# Fitting a nanobody to ferredoxin-thioredoxin reductase subunit A1

The surface this nanobody covers runs along a glutamate-rich helix, over the short strand beyond it, and onto the strand and tail at the target's C-terminus. The target is the chloroplastic ferredoxin-thioredoxin reductase subunit A1 of Arabidopsis thaliana.

Target sequence: ADANPSSSPSSEEEIEAEAKAKIGSRVRVTAPLKVYHVNRVPEVDLEGMEGKLKDYVAVWKGKRISANLPYKIEFFKEIEGRGLVKFVSHLKEDEFEFIDQ

Starting nanobody: EVQLVESGGGLVKPGGSLRLSCAASGFTLSNFADFWFRQAPGKEREFVSAINPLGGTYYADSVKGRFTISRDNAKNSLYLQMNSLRAEDTAVYYCVTIVFRGRGRTEYWGQGTLVTVSS

All structures and binding outcomes here are computed, not measured. Numbering is sequential along each chain and follows no antibody scheme. Target residues are always marked as such, and all others belong to the binder.

## CDR2 and CDR3 along the helix and strands

Trial 1 makes the substitution L54E in CDR2, where the leucine rests against target I23 and G24. When introduced into this binder, L54E has essentially no effect on predicted binding. The glutamate keeps both contacts and adds a salt bridge to target K54, which may only just repay the cost of drawing a charge out of water. The starting design stays.

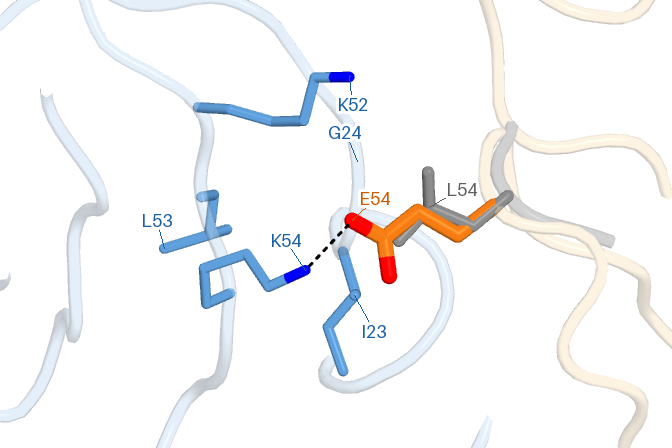
L54E near target I23, G24 and K54, with the old side chain gray, the new one orange and target residues blue. These views use one predicted model apiece and draw its polar contacts as dashes; the description keeps to bonds found in a majority of the models.

Trial 2 combines Y58D in CDR2 with I98R and R105M in CDR3. Y58 lies against target K20, I98 grazes target E18, and R105 forms a salt bridge with that same glutamate. The variant's predicted grip is looser than before, and it is dropped. No reliable pose emerges, so losing the salt bridge is only one possible cause.

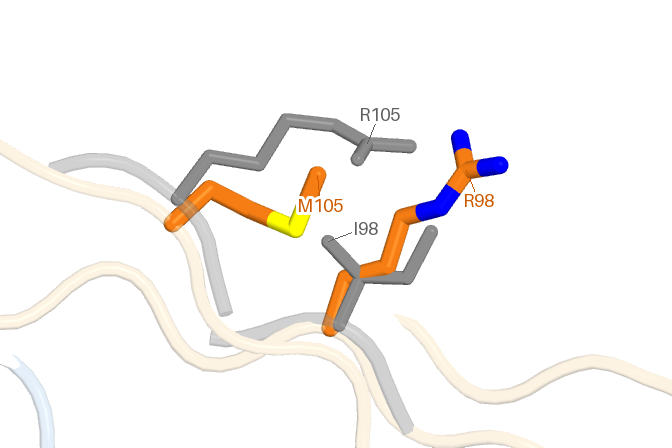
R105M and I98R, with the old binder laid onto the new pose and no target residue close enough to draw.

Trial 3 brings P53I in CDR2, plus F100Y and R103K in CDR3. P53 touches target G24, F100 sits against target E18, K22 and F98, and R103 brushes target E93 and D94. The modelled interface is likely better than that of the starting design, and all three carry forward.

I53 reaches target S25 as well as G24. Y100 keeps the ring's contacts and adds a hydrogen bond to target E18, while K103 hydrogen-bonds to the backbone of target F96 and leans on target E97. Any of these could contribute.

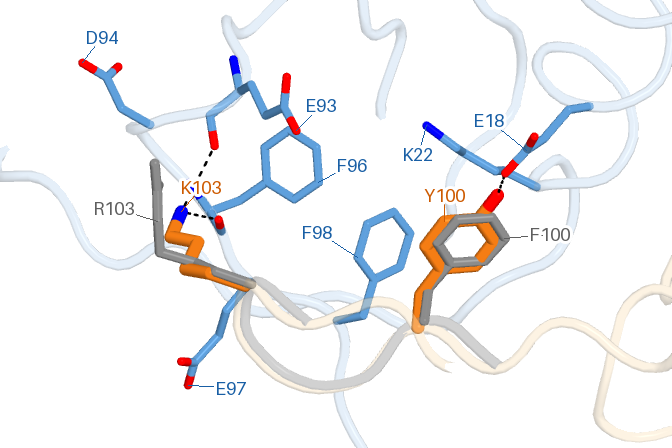
F100Y and R103K among target E18, K22, F96, E97 and F98.

Trial 4 repeats L54E on this new background, with the leucine again touching target I23 and G24. In predicted binding, it presumably makes the binder superior to the best design so far, and it is kept. The salt bridge to target K54 forms again, while F35 and Y100 lose their packing against target E18. The bridge brings no gain in trial 1, so context seems to matter. Perhaps replacing the neighbouring proline lets the loop hold the glutamate more comfortably.

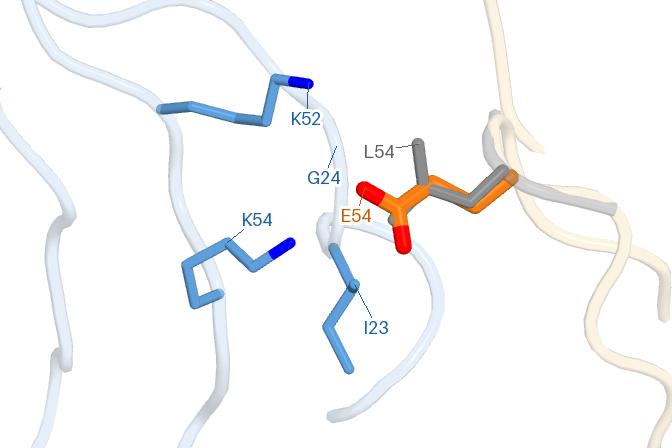
L54E beside target I23, G24, K52 and K54.

## Around the end of the helix

Trial 5 tests Y100E, replacing the CDR3 ring that lies against target K22 and F98. Owing to this substitution, the complex is predicted to weaken sharply, so Y100 stays. There is no dependable pose to inspect. Both phenylalanine and tyrosine fit here, which suggests that aromatic packing matters, and a carboxylate near target E18 may also be repelled.

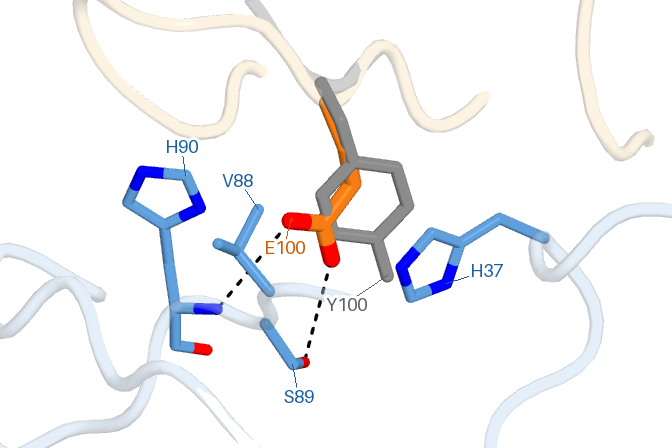
Y100E with target H37, V88, S89 and H90, the old binder laid onto the new pose.

Trial 6 pairs N52E in CDR2 with E107Y in CDR3. N52 hydrogen-bonds to the backbone of target K20 and touches target A21, while E107 shares a backbone hydrogen bond with target N4. Predicted affinity is greatly diminished versus the best design so far, and neither is kept. The pose is uncertain. A glutamate side chain cannot donate asparagine's hydrogen bond, but the tyrosine could equally be responsible.

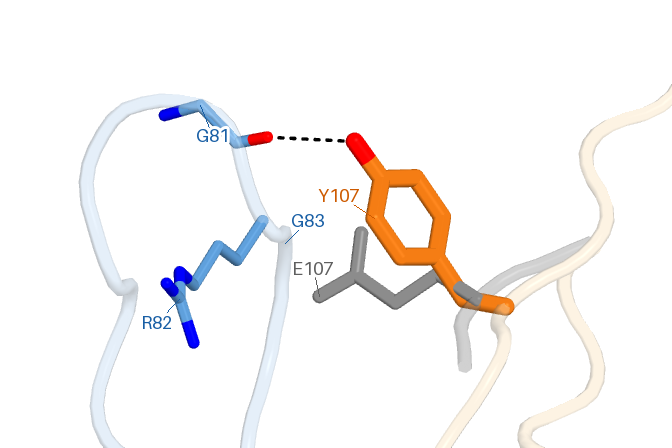
E107Y with target G81, R82 and G83, the old binder laid onto the new pose.

Trial 7 makes Y58Q in CDR2, where the tyrosine covers target A17 and K20. In this binder, the substitution leaves predicted binding about the same. Glutamine touches the same helix residues, so an aromatic ring seems optional here. The best design so far keeps Y58.

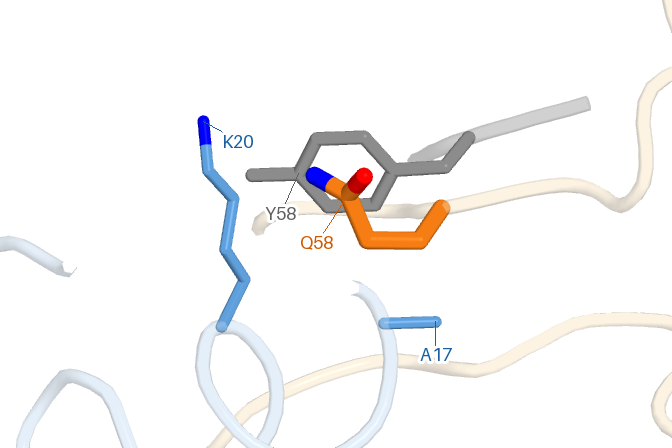
Y58Q against target A17 and K20.

## CDR3 and the two ends of the target

Trial 8 combines A33M in CDR1 with T106Y and E107Y in CDR3. A33 sits against target A21, T106 touches target A3, and E107 has its backbone bond to target N4. The variant's modelled grip is far looser than before, and it is discarded. With no trustworthy pose, crowding is only a guess: all three side chains grow, and an alanine facing another alanine may have little room to spare.

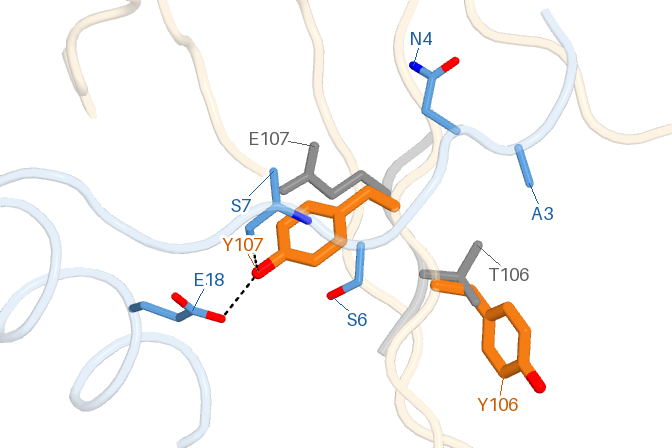
E107Y and T106Y near target A3, N4, S6, S7 and E18.

Trial 9 tries T106I and E107N, at the positions meeting target A3 and N4 in the N-terminal tail. The computed interface is likely a little better than that of the best design so far, and both carry forward.

N107 hydrogen-bonds to the backbone of target A3 and nestles against target N4 and P5, whereas I106 only skims target D2. A neutral amide may suit this acidic target, though its effect is not isolated. Elsewhere, Y59 gains a backbone hydrogen bond to target E13, N52 loses its bond to target K20, and E54 loses its bridge to target K54.

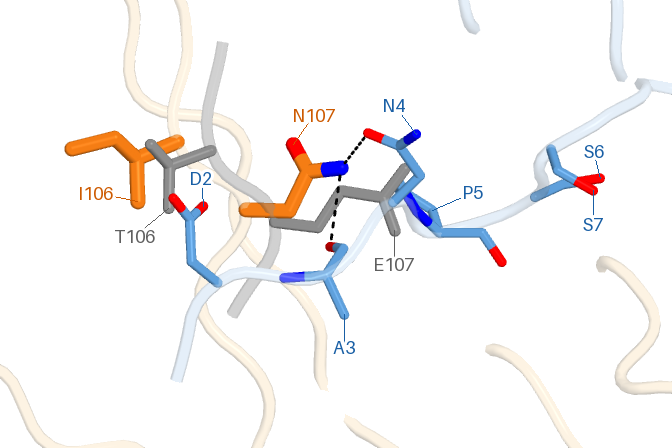
E107N and T106I along target D2 through S7.

Trial 10 makes K103W, replacing the lysine that bonds to the backbone of target F96 and lies against target E97. For predicted binding, this presumably leaves the binder far inferior to the best design so far, so K103 stays. No convincing pose results. A bulky, neutral indole probably cannot stand in for a flexible, positive side chain beside this acidic stretch.

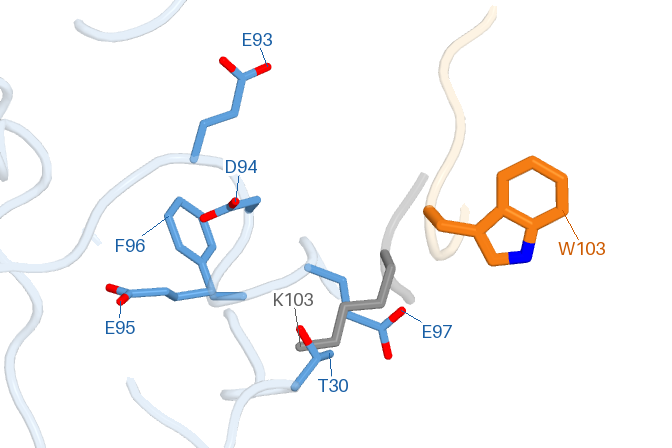
K103W near target T30 and target E93 through E97.

Trial 11 changes CDR3 with R101I, K103N and N107D. R101 forms a salt bridge with target D100, while K103 and N107 bond to the backbones of target F96 and A3, respectively. With these substitutions the modelled complex weakens greatly, and none is kept. The pose is unresolved, but removing two positive charges and adding a negative one plausibly works against so acidic a partner.

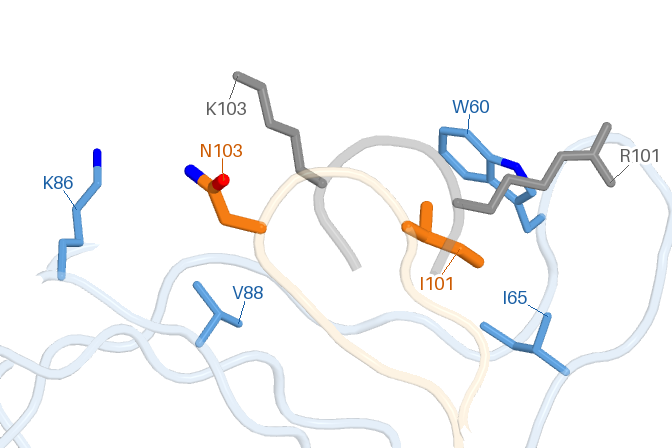
K103N and R101I with target W60, I65, K86 and V88, the old binder laid onto the new pose.

## The CDR2 edge and the flanks of CDR3

Trial 12 restores the starting CDR2 through I53P and E54L. I53 touches target G24 and S25, and E54 now touches only target G24. Predicted affinity is diminished versus the best design so far, so I53 and E54 remain. The pose shifts: proline misses target S25, leucine regains target I23, and D61 comes near the like charge of target E13. The I53 and E54 pair may help seat the binder even without a salt bridge.

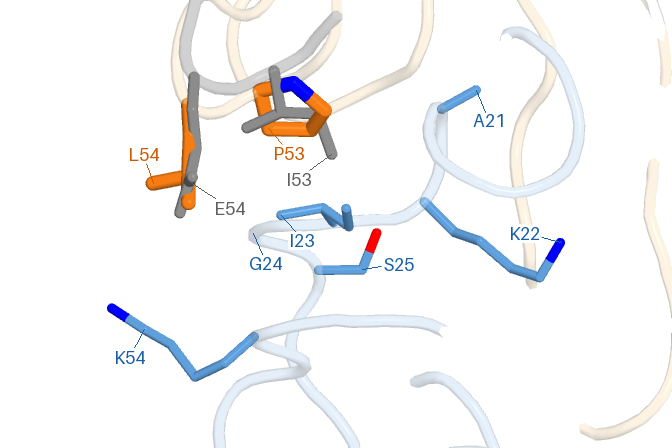
I53P and E54L beside target I23, G24, S25 and K54.

Trial 13 tests V96W at the base of CDR3, where valine meets target P5. Introduced into this binder, it severely impairs predicted binding and is dropped. Tryptophan contacts target S6 instead, and the pose moves, separating N31 from target Q101 and I53 from target G24. The large ring probably pushes the binder away from these distant contacts.

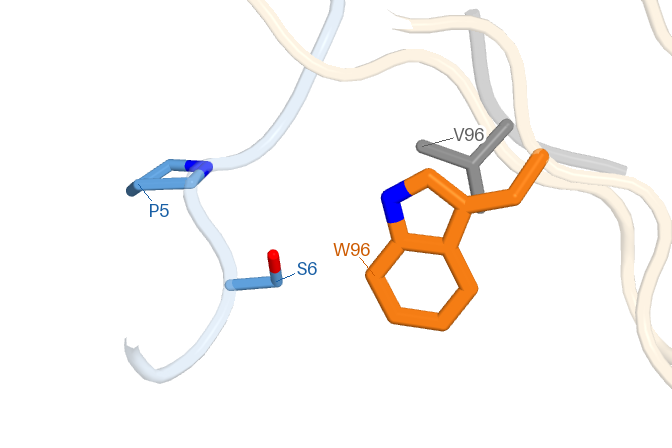
V96W next to target P5 and S6.

Trial 14 reverts three positions with E54L, K103R and N107E. E54 touches target G24, K103 holds target F96 and E97, and N107 lies along target A3, N4 and P5. The variant's expected grip is looser than before, so it is set aside.

Arginine bonds instead to target T30 and the backbone of target D94, E107 engages only target N4, and leucine adds target I23. The new hydrogen bonds may be poorer substitutes for the old ones, but no single reversion can be blamed.

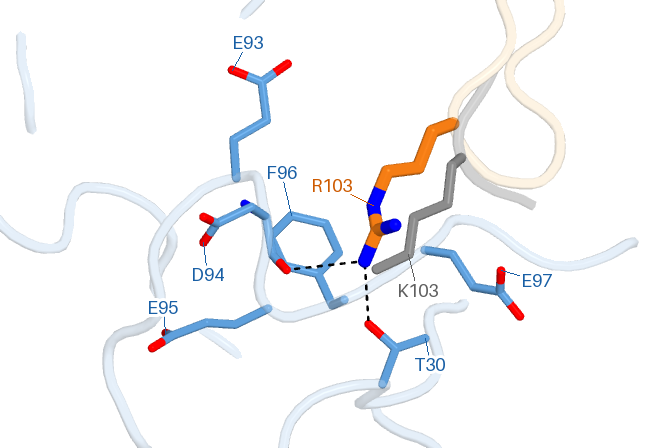
K103R among target T30, D94, F96 and E97.

## Beside the N-terminal tail

Trial 15 makes I106D in CDR3, where isoleucine has only glancing contact with target D2. The predicted interface is likely equal to that of the best design so far, which keeps I106. Aspartate hardly touches target D2 either, which may explain the tolerance. R45 gains a salt bridge to target D2, while R101 loses its bridge to target D100.

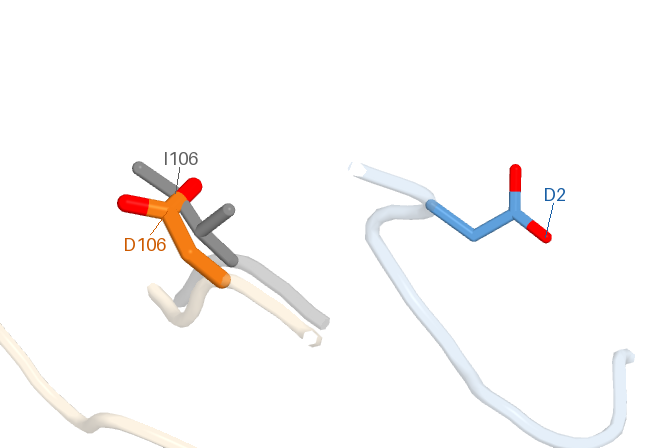
I106D near target D2.

Trial 16 pairs T28L in CDR1 with N107E in CDR3. T28 has no consistent target contact, while N107 bonds to the backbone of target A3 and touches target N4 and P5. In modelled binding, the pair presumably makes the binder far inferior to the best design so far, and it is rejected.

L28 also makes no steady contact, and E107 merely rests on target A3. F35, F47 and Y58 lose helix contacts, although E54 gains salt bridges to target K52 and K54. Losing the asparagine's hold may contribute, but earlier designs tolerate E107, and the contacts do not fully explain so large a drop.

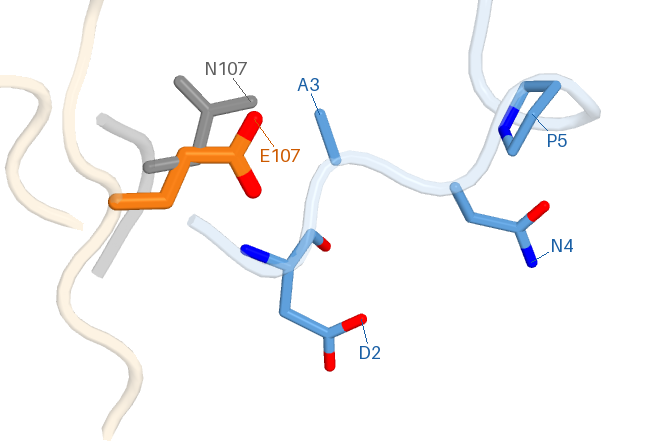
N107E along target D2, A3, N4 and P5.

## The interface as a whole

The best design overall comes from trial 9 and carries P53I, L54E, F100Y, R103K, T106I and E107N. It is predicted to bind far better than the start, with moderate confidence in the modelled interface.

Final sequence: EVQLVESGGGLVKPGGSLRLSCAASGFTLSNFADFWFRQAPGKEREFVSAINIEGGTYYADSVKGRFTISRDNAKNSLYLQMNSLRAEDTAVYYCVTIVYRGKGRINYWGQGTLVTVSS

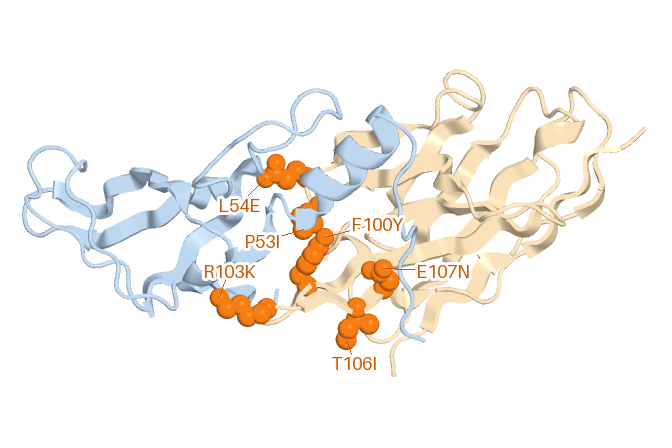
The final complex, with the target pale blue, the binder pale orange and side chains that differ from the start as orange spheres.

The predictions favor a CDR3 that follows the target's C-terminal strand. The clearest preferences are an aromatic ring at 100 against target K22 and F98, and lysine at 103 reaching the backbone of target F96. Between them, R101 pairs with target D100, and G102 makes a backbone bond with target F98. At the N-terminal tail, they favor compact valine at 96 and, on evidence from combined substitutions, asparagine at 107.

In CDR2, they favor I53 together with E54 beside target G24. A33, F35, F47 and Y58 cover the helix, with glutamine also acceptable at 58. Position 106, at the edge, accepts either isoleucine or aspartate.

The predictions argue against tryptophan at 96 or 103 and glutamate at 100. Less directly, they disfavor stripping positive charge from CDR3 or enlarging positions 33, 106 and 107 together. They also caution against chasing salt bridges at the expense of packing and backbone hydrogen bonds.